Student: The target is the tRNA-binding domain of the phenylalanine--tRNA ligase beta subunit from Mesoplasma florum. The site spans strands, loops and helices, and the binder is a 123-residue nanobody.

Target sequence: SKLNTKLVIGHIEESDPIEGTKLKKTKTRIGENKYATILSTSRNIEEDKFAIVALPGAKLANGLELENREILGILSEGMFCGFNEIGLPNSVLTEDEQQDVYYIDSIYKNMDEMVGREIS

Starting nanobody: QLQLVESGGGLVQAGGSLRLSCTASGFTTGMGWFRQGPGKEREFVASIDWFSGSTYYADSVKGRFTISRDNAKNTLYLQMNSLKSEDTAVYYCAATLSPYPLNLRLRRSYDYWGKGTRVTVSS

Backbone model:
Amino acid sequence: SKLNTKLVIGHIEESDPIEGTKLKKTKTRIGENKYATILSTSRNIEEDKFAIVALPGAKLANGLELENREILGILSEGMFCGFNEIGLPNSVLTEDEQQDVYYIDSIYKNMDEMVGREIS
Amino acid sequence: QLQLVESGGGLVQAGGSLRLSCTASGFTTGMGWFRQGPGKEREFVASIDWFSGSTYYADSVKGRFTISRDNAKNTLYLQMNSLKSEDTAVYYCAATLSPYPLNLRLRRSYDYWGKGTRVTVSS
Repeated sequence: SKLNTKLVIGHIEESDPIEGTKLKKTKTRIGENKYATILSTSRNIEEDKFAIVALPGAKLANGLELENREILGILSEGMFCGFNEIGLPNSVLTEDEQQDVYYIDSIYKNMDEMVGREIS
Repeated sequence: QLQLVESGGGLVQAGGSLRLSCTASGFTTGMGWFRQGPGKEREFVASIDWFSGSTYYADSVKGRFTISRDNAKNTLYLQMNSLKSEDTAVYYCAATLSPYPLNLRLRRSYDYWGKGTRVTVSS
């Protein structure tokens, strides 16, 4: 069936480790003057990258339906998608690579203008 | 730092049963069991998503092992029945604090690891 349309392009503007954990806390732009705090343990979180962000209520290709979750007193308001979450072909990737954040190719010069657009 | 303490390992005859326990010092969002046999890499055994309660098993243990949890005690269990010599290994408890489901079959999904408990299955 068709994915829920709560997948948007997001821009990771800041990423800070949470001391004593493998979590990173990000400030991610998800629209015009709209930001989400997104927590992640992904090994390839990187500032100034454009990712596919699943917002609460999204139904992903792998059957997951997202809700906001509070971890260590911080409300996480989205998820960075990898290949499994967006349903892209991944037969040549290791299981670890399949779990990495999928970053959109930044050679598109209008990426800042694309932030917040739904992916369908 | 989150601490994980395993117990319940030991020597058992083939066909026998053991129950492993792993107590976490705090809240987790996913936990699992991995094992490392002699001369082998650490391999996935079983895992449970703490939010949903969904469980996952390696094919080699399906039908014989049961993973379960006690949320009030932050404790993960692995009931191992019909043990075989190939189940001999050091069993490791693993945990993650990820706010979202990860592929809980993968070692790299887990941030915290116990020191392991040894299980030896004699024939």

Tutor: Every structure and outcome here is computed, and none is measured. Numbering runs sequentially along each chain, without an antibody scheme. Each step starts from the best design so far, and only improvements are carried forward.

Student: Does predicted binding rise after L97I?

Tutor: No, it stays about flat. Binder L97 only grazes target T21, L23, I71 and L72. Isoleucine, equally hydrophobic but branched nearer the backbone, settles against T21 and L23, while binder F27 gains contact with target I71. The added packing brings no clear benefit, so L97 stays.

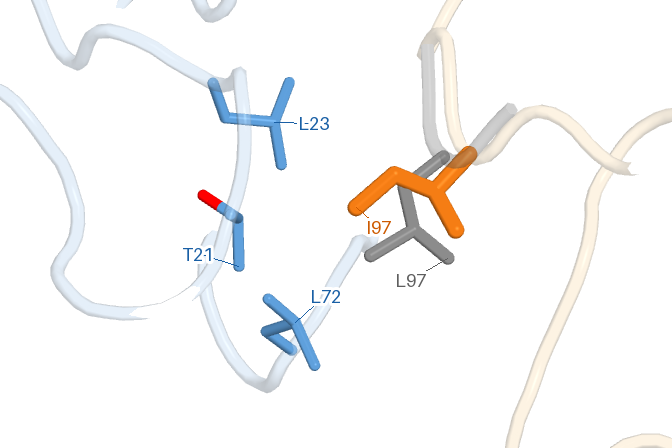
L97I is shown with the old side chain in gray, the new one in orange, and target T21, L23 and L72 in blue. Only one of the repeated predictions is pictured each time, with dashes for its possible hydrogen bonds; the text follows the consensus of the predictions, so the two can differ.

Student: Does F51V bring stronger binding than the best design so far?

Tutor: No, modelled binding roughly matches it. Valine rests against target R69 as phenylalanine does, suggesting that the aromatic ring is dispensable. Binder F27 also picks up target I71 and L72, and binder T29 meets I71, but F51 is retained.

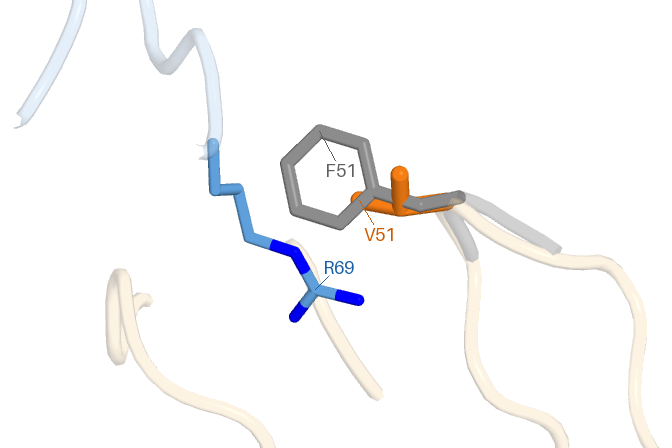
F51V is shown beside target R69, with the old binder laid onto the new pose.

Student: Characterise the outcome of L97W.

Tutor: Predicted binding is impaired. Leucine lies loosely by target T21, L23, I71 and L72, whereas the tryptophan variant cannot be placed reliably. The large, rigid ring may not fit there.

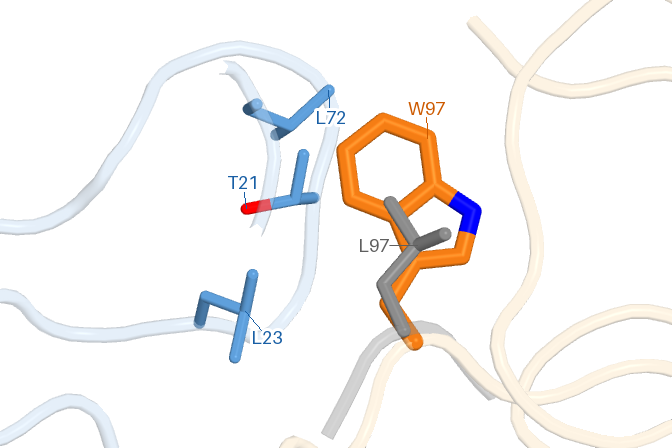
L97W is shown with target T21, L23 and L72.

Student: Would ordering P99L give me a better binder?

Tutor: No, a worse one is expected. Binder P99 sits against target L23 and L39, and with leucine no dependable binding arrangement emerges. Proline restricts the backbone, so leucine may loosen this long binding loop, CDR3, without offering enough in return.

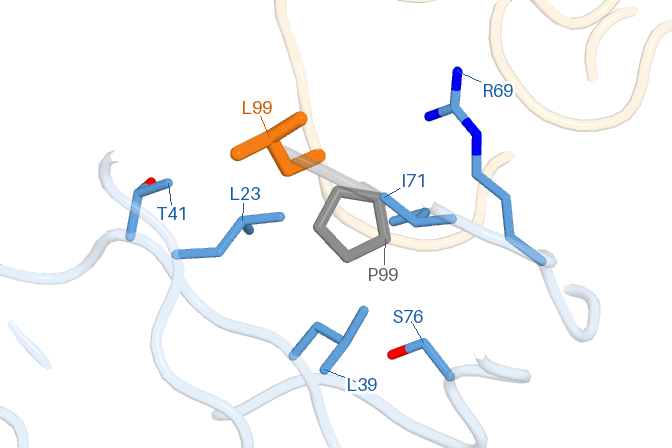
P99L is shown among target L23, L39, T41, R69, I71 and S76.

Student: Does the Y112H variant bind less or more avidly?

Tutor: More avidly, by prediction, so Y112H is carried forward. Binder Y112 hydrogen-bonds to the backbone of target G20, while the smaller histidine merely brushes target K22. A bond disappears and yet the design improves, which the contacts don't explain.

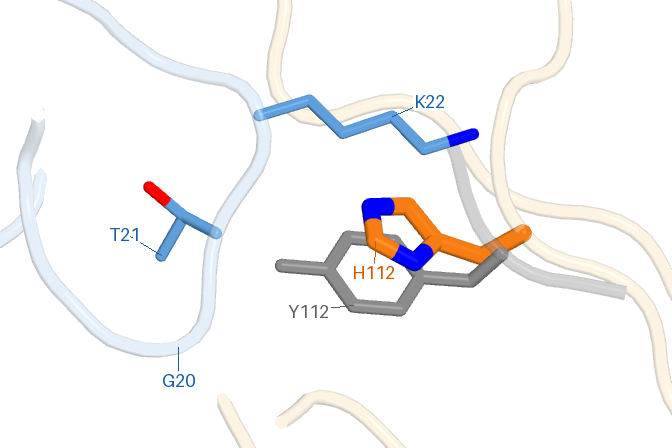
Y112H is shown near target G20, T21 and K22.

Student: Determine whether binding rises after F51L and R108W together.

Tutor: It is predicted to fall, and both are dropped. Binder L51 still leans on target R69. Binder R108, however, has a salt bridge and packing with target D96, and tryptophan trades these for a glancing touch on target Q99. A new bridge from binder D49 to R69 and contact between binder P99 and target L23 don't compensate. The lost charge pair is a plausible cause, though neither change is tested alone.

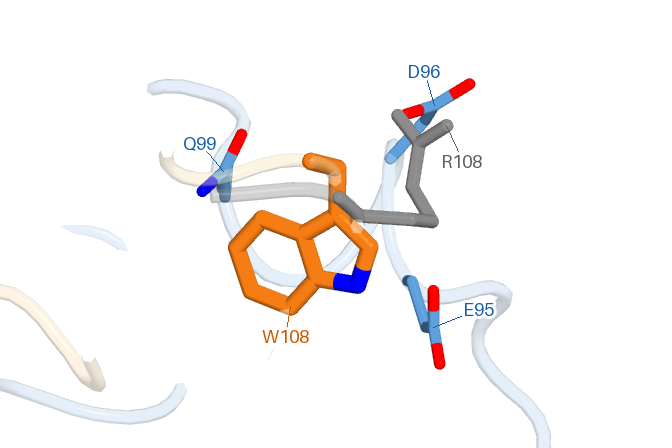
R108W is shown with target E95, D96 and Q99.

Student: Does D111W strengthen binding?

Tutor: No, computed binding weakens. Binder D111 lies against target K22 and hydrogen-bonds to it through its own backbone. With tryptophan, the nanobody's placement becomes uncertain. A small acid probably suits the neighbouring lysine better than a bulky, neutral ring does.

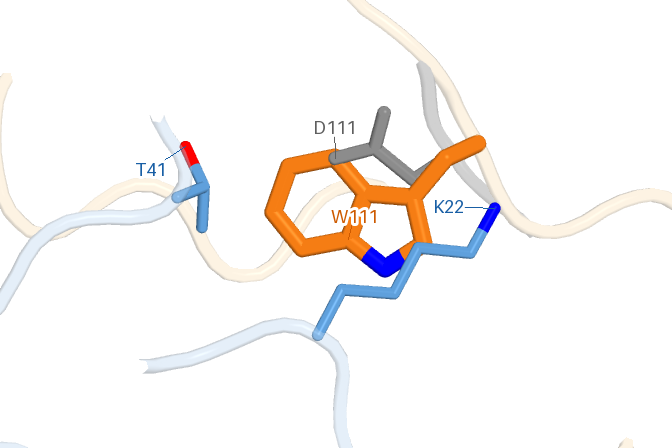
D111W is shown by target K22 and T41, with the variant laid onto the earlier design's pose.

Student: How would you characterise P99D?

Tutor: Predicted binding is severely impaired. Binder P99 now nestles against target L39, I71 and S76, and the aspartate variant finds no convincing fit. Burying a charge in this largely hydrophobic patch is likely costly, on top of losing proline's rigidity.

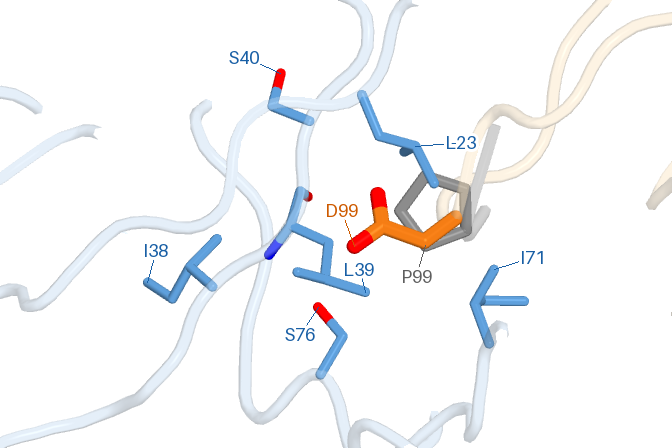
P99D is shown near target L23, L39, I71 and S76, with the variant laid onto the earlier design's pose.

Student: Would P99F give me a better binder than I have now?

Tutor: No, a roughly equivalent one is predicted, so proline stays. The nanobody docks differently, with phenylalanine against target L23, T41 and I71 in place of proline's L39, I71 and S76. Size alone therefore can't explain leucine's result, since a larger hydrophobic group can find another fit.

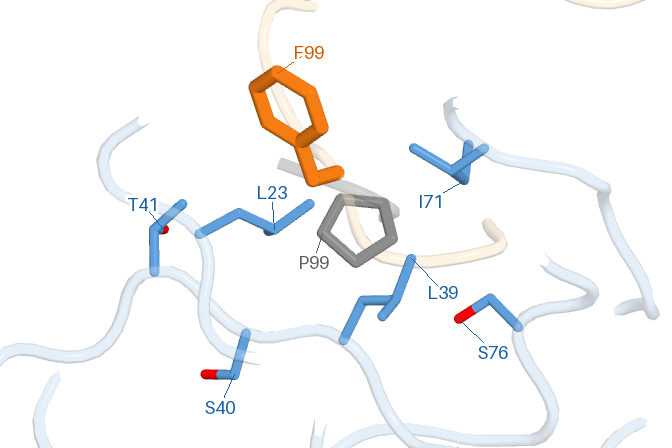
P99F is shown among target L23, L39, T41, I71 and S76.

Student: Does a variant with F51Y and Y100L bind less or more avidly?

Tutor: Far less avidly in the prediction, and neither change is kept. Beforehand, binder F51 touches target R69 and binder Y100 touches target M79. Afterwards, the complex is too uncertain to read. One change adds a hydroxyl and the other removes an aromatic ring with its hydroxyl, but this step can't separate their effects.

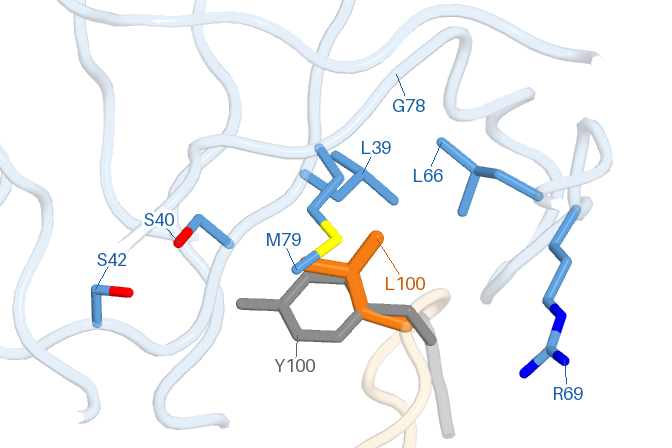
Y100L is shown with target L39, L66, R69 and M79.

Student: Tell me whether binding rises after L102R.

Tutor: Yes, predicted binding rises sharply, and L102R joins Y112H. Binder L102 has no consistent partner. Arginine reaches target E85, packing against it and forming a salt bridge, and hydrogen-bonds to the backbones of target F80 and Q99. Its length and positive tip seem well matched to this acid and the nearby carbonyls.

The nanobody also shifts. Binder S98 meets target T41, and binder Y100 gains packing with target L66 and a hydrogen bond to the backbone of target E67. Meanwhile, binder P101 and R108 stop packing against target L64 and D96, respectively.

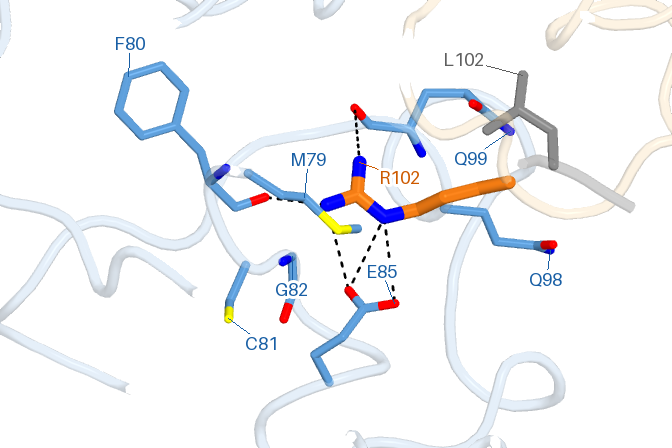
L102R is shown with target M79, F80, E85, Q98 and Q99.

Student: Do F51S and S109A together bring stronger binding?

Tutor: No, modelled binding about matches the best design so far, so the pair is set aside. Binder S51 replaces packing against target R69 with a hydrogen bond to it. Binder A109, lacking a hydroxyl, gives up a hydrogen bond to target Q99, and binder D111 gains contact with target T41. These effects may each be small, or they may cancel.

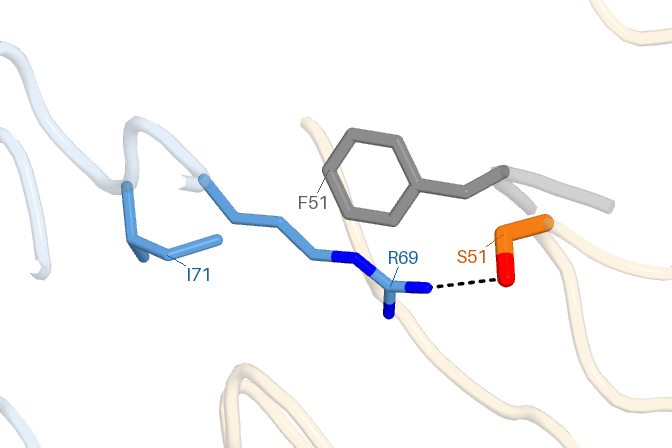
F51S is shown beside target R69 and I71.

Student: Characterise the outcome of Y100L on its own.

Tutor: Computed binding is greatly impaired. Binder Y100 lies against target L66, R69 and M79 and hydrogen-bonds to the backbone of target E67, while the leucine variant has no trustworthy placement. Hydrophobicity alone seems insufficient, though we can't tell whether the ring or the hydroxyl matters more. This change could also account for the earlier loss alongside F51Y.

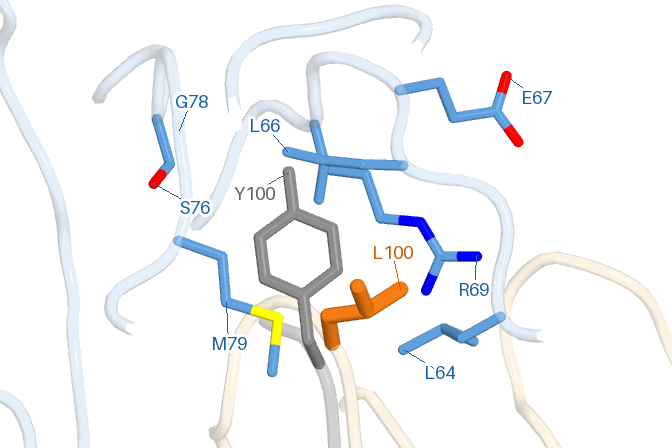
Y100L is shown among target L64, L66, E67, R69 and M79.

Student: Would ordering R102H get me a better binder?

Tutor: No, a worse one is predicted. Histidine hydrogen-bonds to target E85 and touches both it and target Q99, but loses arginine's salt bridge and its bonds to the target's F80 and Q99 backbones. Being shorter and mostly neutral, it apparently does only part of the job.

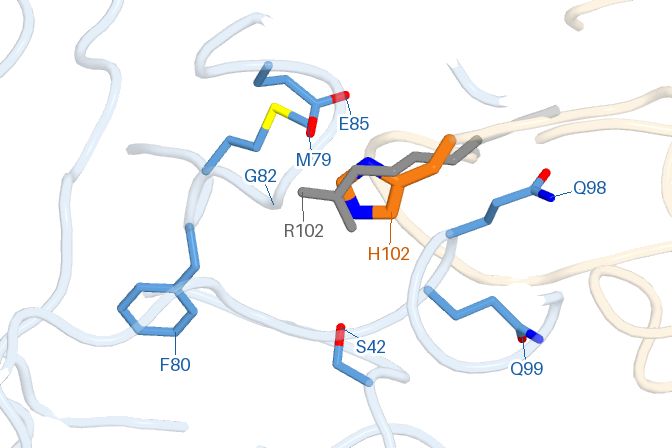
R102H is shown with target S42, F80, E85 and Q99.

Student: May I ask whether F51G binds less or more avidly?

Tutor: Less avidly, as modelled. Glycine leaves target R69 without its partner at binder position 51, and renewed packing of binder R108 against target D96 doesn't make up for it. The tolerated valine and serine variants both keep an R69 contact, so some side chain seems useful here. Glycine may also make the backbone too flexible.

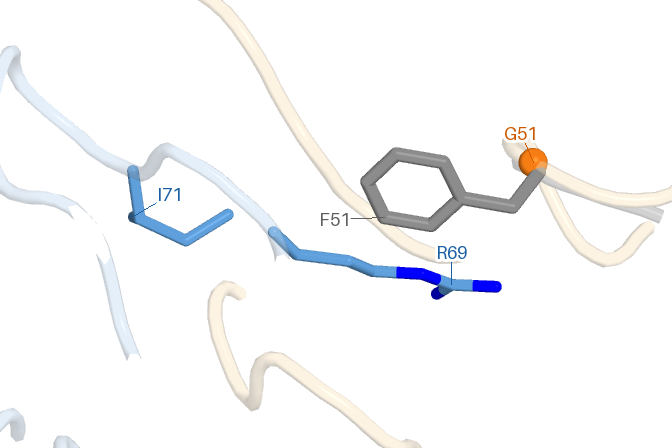
F51G is shown beside target R69 and I71.

Student: Does binding rise after R102V?

Tutor: No, it is predicted to fall steeply, and no reliable complex emerges. Short, nonpolar valine can reproduce neither arginine's salt bridge to target E85 nor its side-chain hydrogen bonding. That may be why it fares worse than histidine, which keeps a polar link.

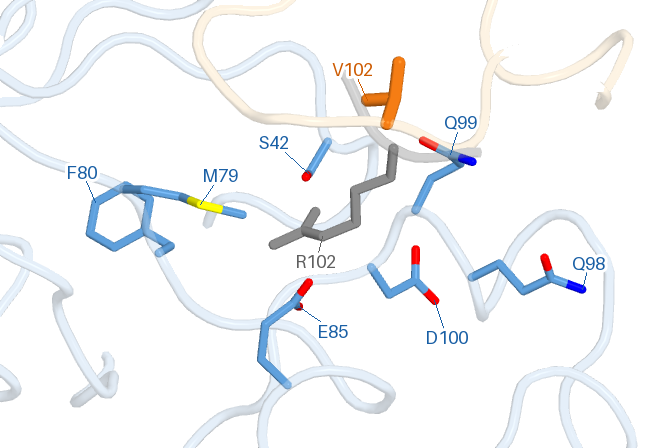
R102V is shown near target F80, E85 and Q99, with the variant laid onto the earlier design's pose.

Student: Do L106N and S109A bring stronger binding than the best design so far?

Tutor: Yes, stronger binding is predicted, and both are kept. Binder L106 simply rests against target E95 and Q98. Asparagine keeps the E95 packing and hydrogen-bonds to that residue's backbone and to Q98, while binder A109 again loses serine's bond to target Q99. Elsewhere, binder R107 forms a salt bridge with E95, and binder R102 and D111 meet target M79 and T41, respectively. An amide plausibly suits this polar surface better than leucine, but L106N never appears alone, so the credit belongs to the pair.

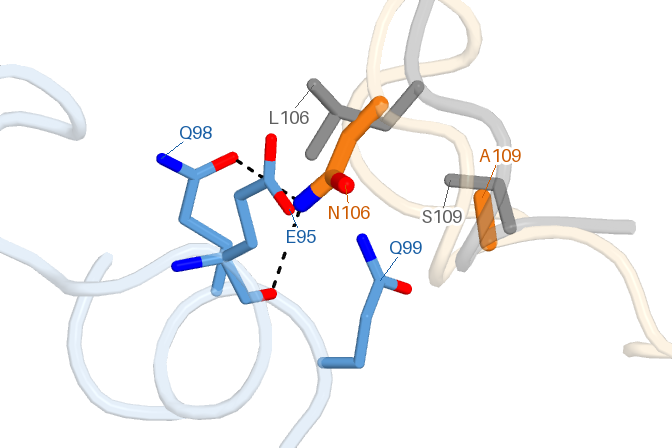
L106N and S109A are shown with target E95, Q98 and Q99.

Student: What is the binding outcome of P99A?

Tutor: Predicted binding is impaired. Alanine keeps the hydrogen bond from its backbone to target R69 and still touches target I71, but loses proline's contacts with target L39 and S76. A methyl group probably fills too little of the patch and restrains the loop less.

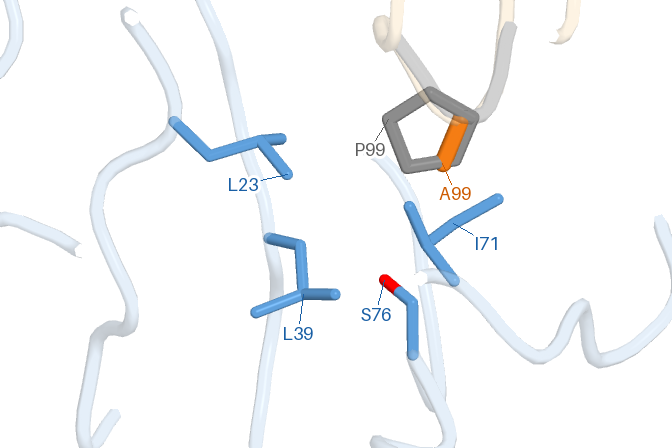
P99A is shown among target L23, L39, I71 and S76.

Student: Which design is best overall?

Tutor: The one carrying L102R, L106N, S109A and Y112H. It is predicted to bind far better than the starting nanobody, and its interface is modelled with confidence.

Final sequence: QLQLVESGGGLVQAGGSLRLSCTASGFTTGMGWFRQGPGKEREFVASIDWFSGSTYYADSVKGRFTISRDNAKNTLYLQMNSLKSEDTAVYYCAATLSPYPRNLRNRRAYDHWGKGTRVTVSS

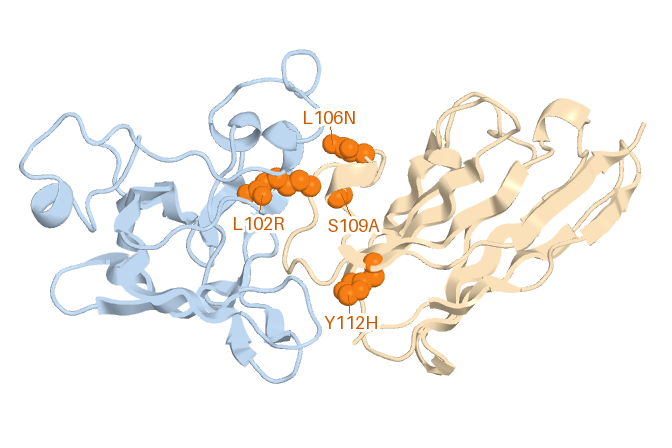
The whole final complex is shown with the target in pale blue, the binder in pale orange, and side chains that differ from the start as orange spheres.

Student: So what does this target want from a binder?

Tutor: The predictions favor a CDR3 that serves two kinds of surface. On the more hydrophobic side, they favor binder P99 against target L39, I71 and S76, and binder Y100 against target L64, L66, R69 and M79, with a hydrogen bond to the E67 backbone. Phenylalanine is tolerated at binder position 99, but leucine, alanine and especially aspartate are disfavored, as is leucine at 100.

On the acidic, polar side, they favor positive charges and hydrogen-bond donors. Binder R102 brings the largest predicted gain, reaching target E85 and nearby backbone, and neither histidine nor valine replaces it. Binder R107 and R108 pair with target E95 and D96, and binder N106, favored together with A109, bonds to target E95 and Q98.

Elsewhere on the binder, position 51 seems to accept varied side chains that reach target R69, and histidine is preferred to tyrosine at 112 for unclear reasons. The predictions argue against glycine at 51, tryptophan at 97 or 111, and the pairing of F51L with R108W.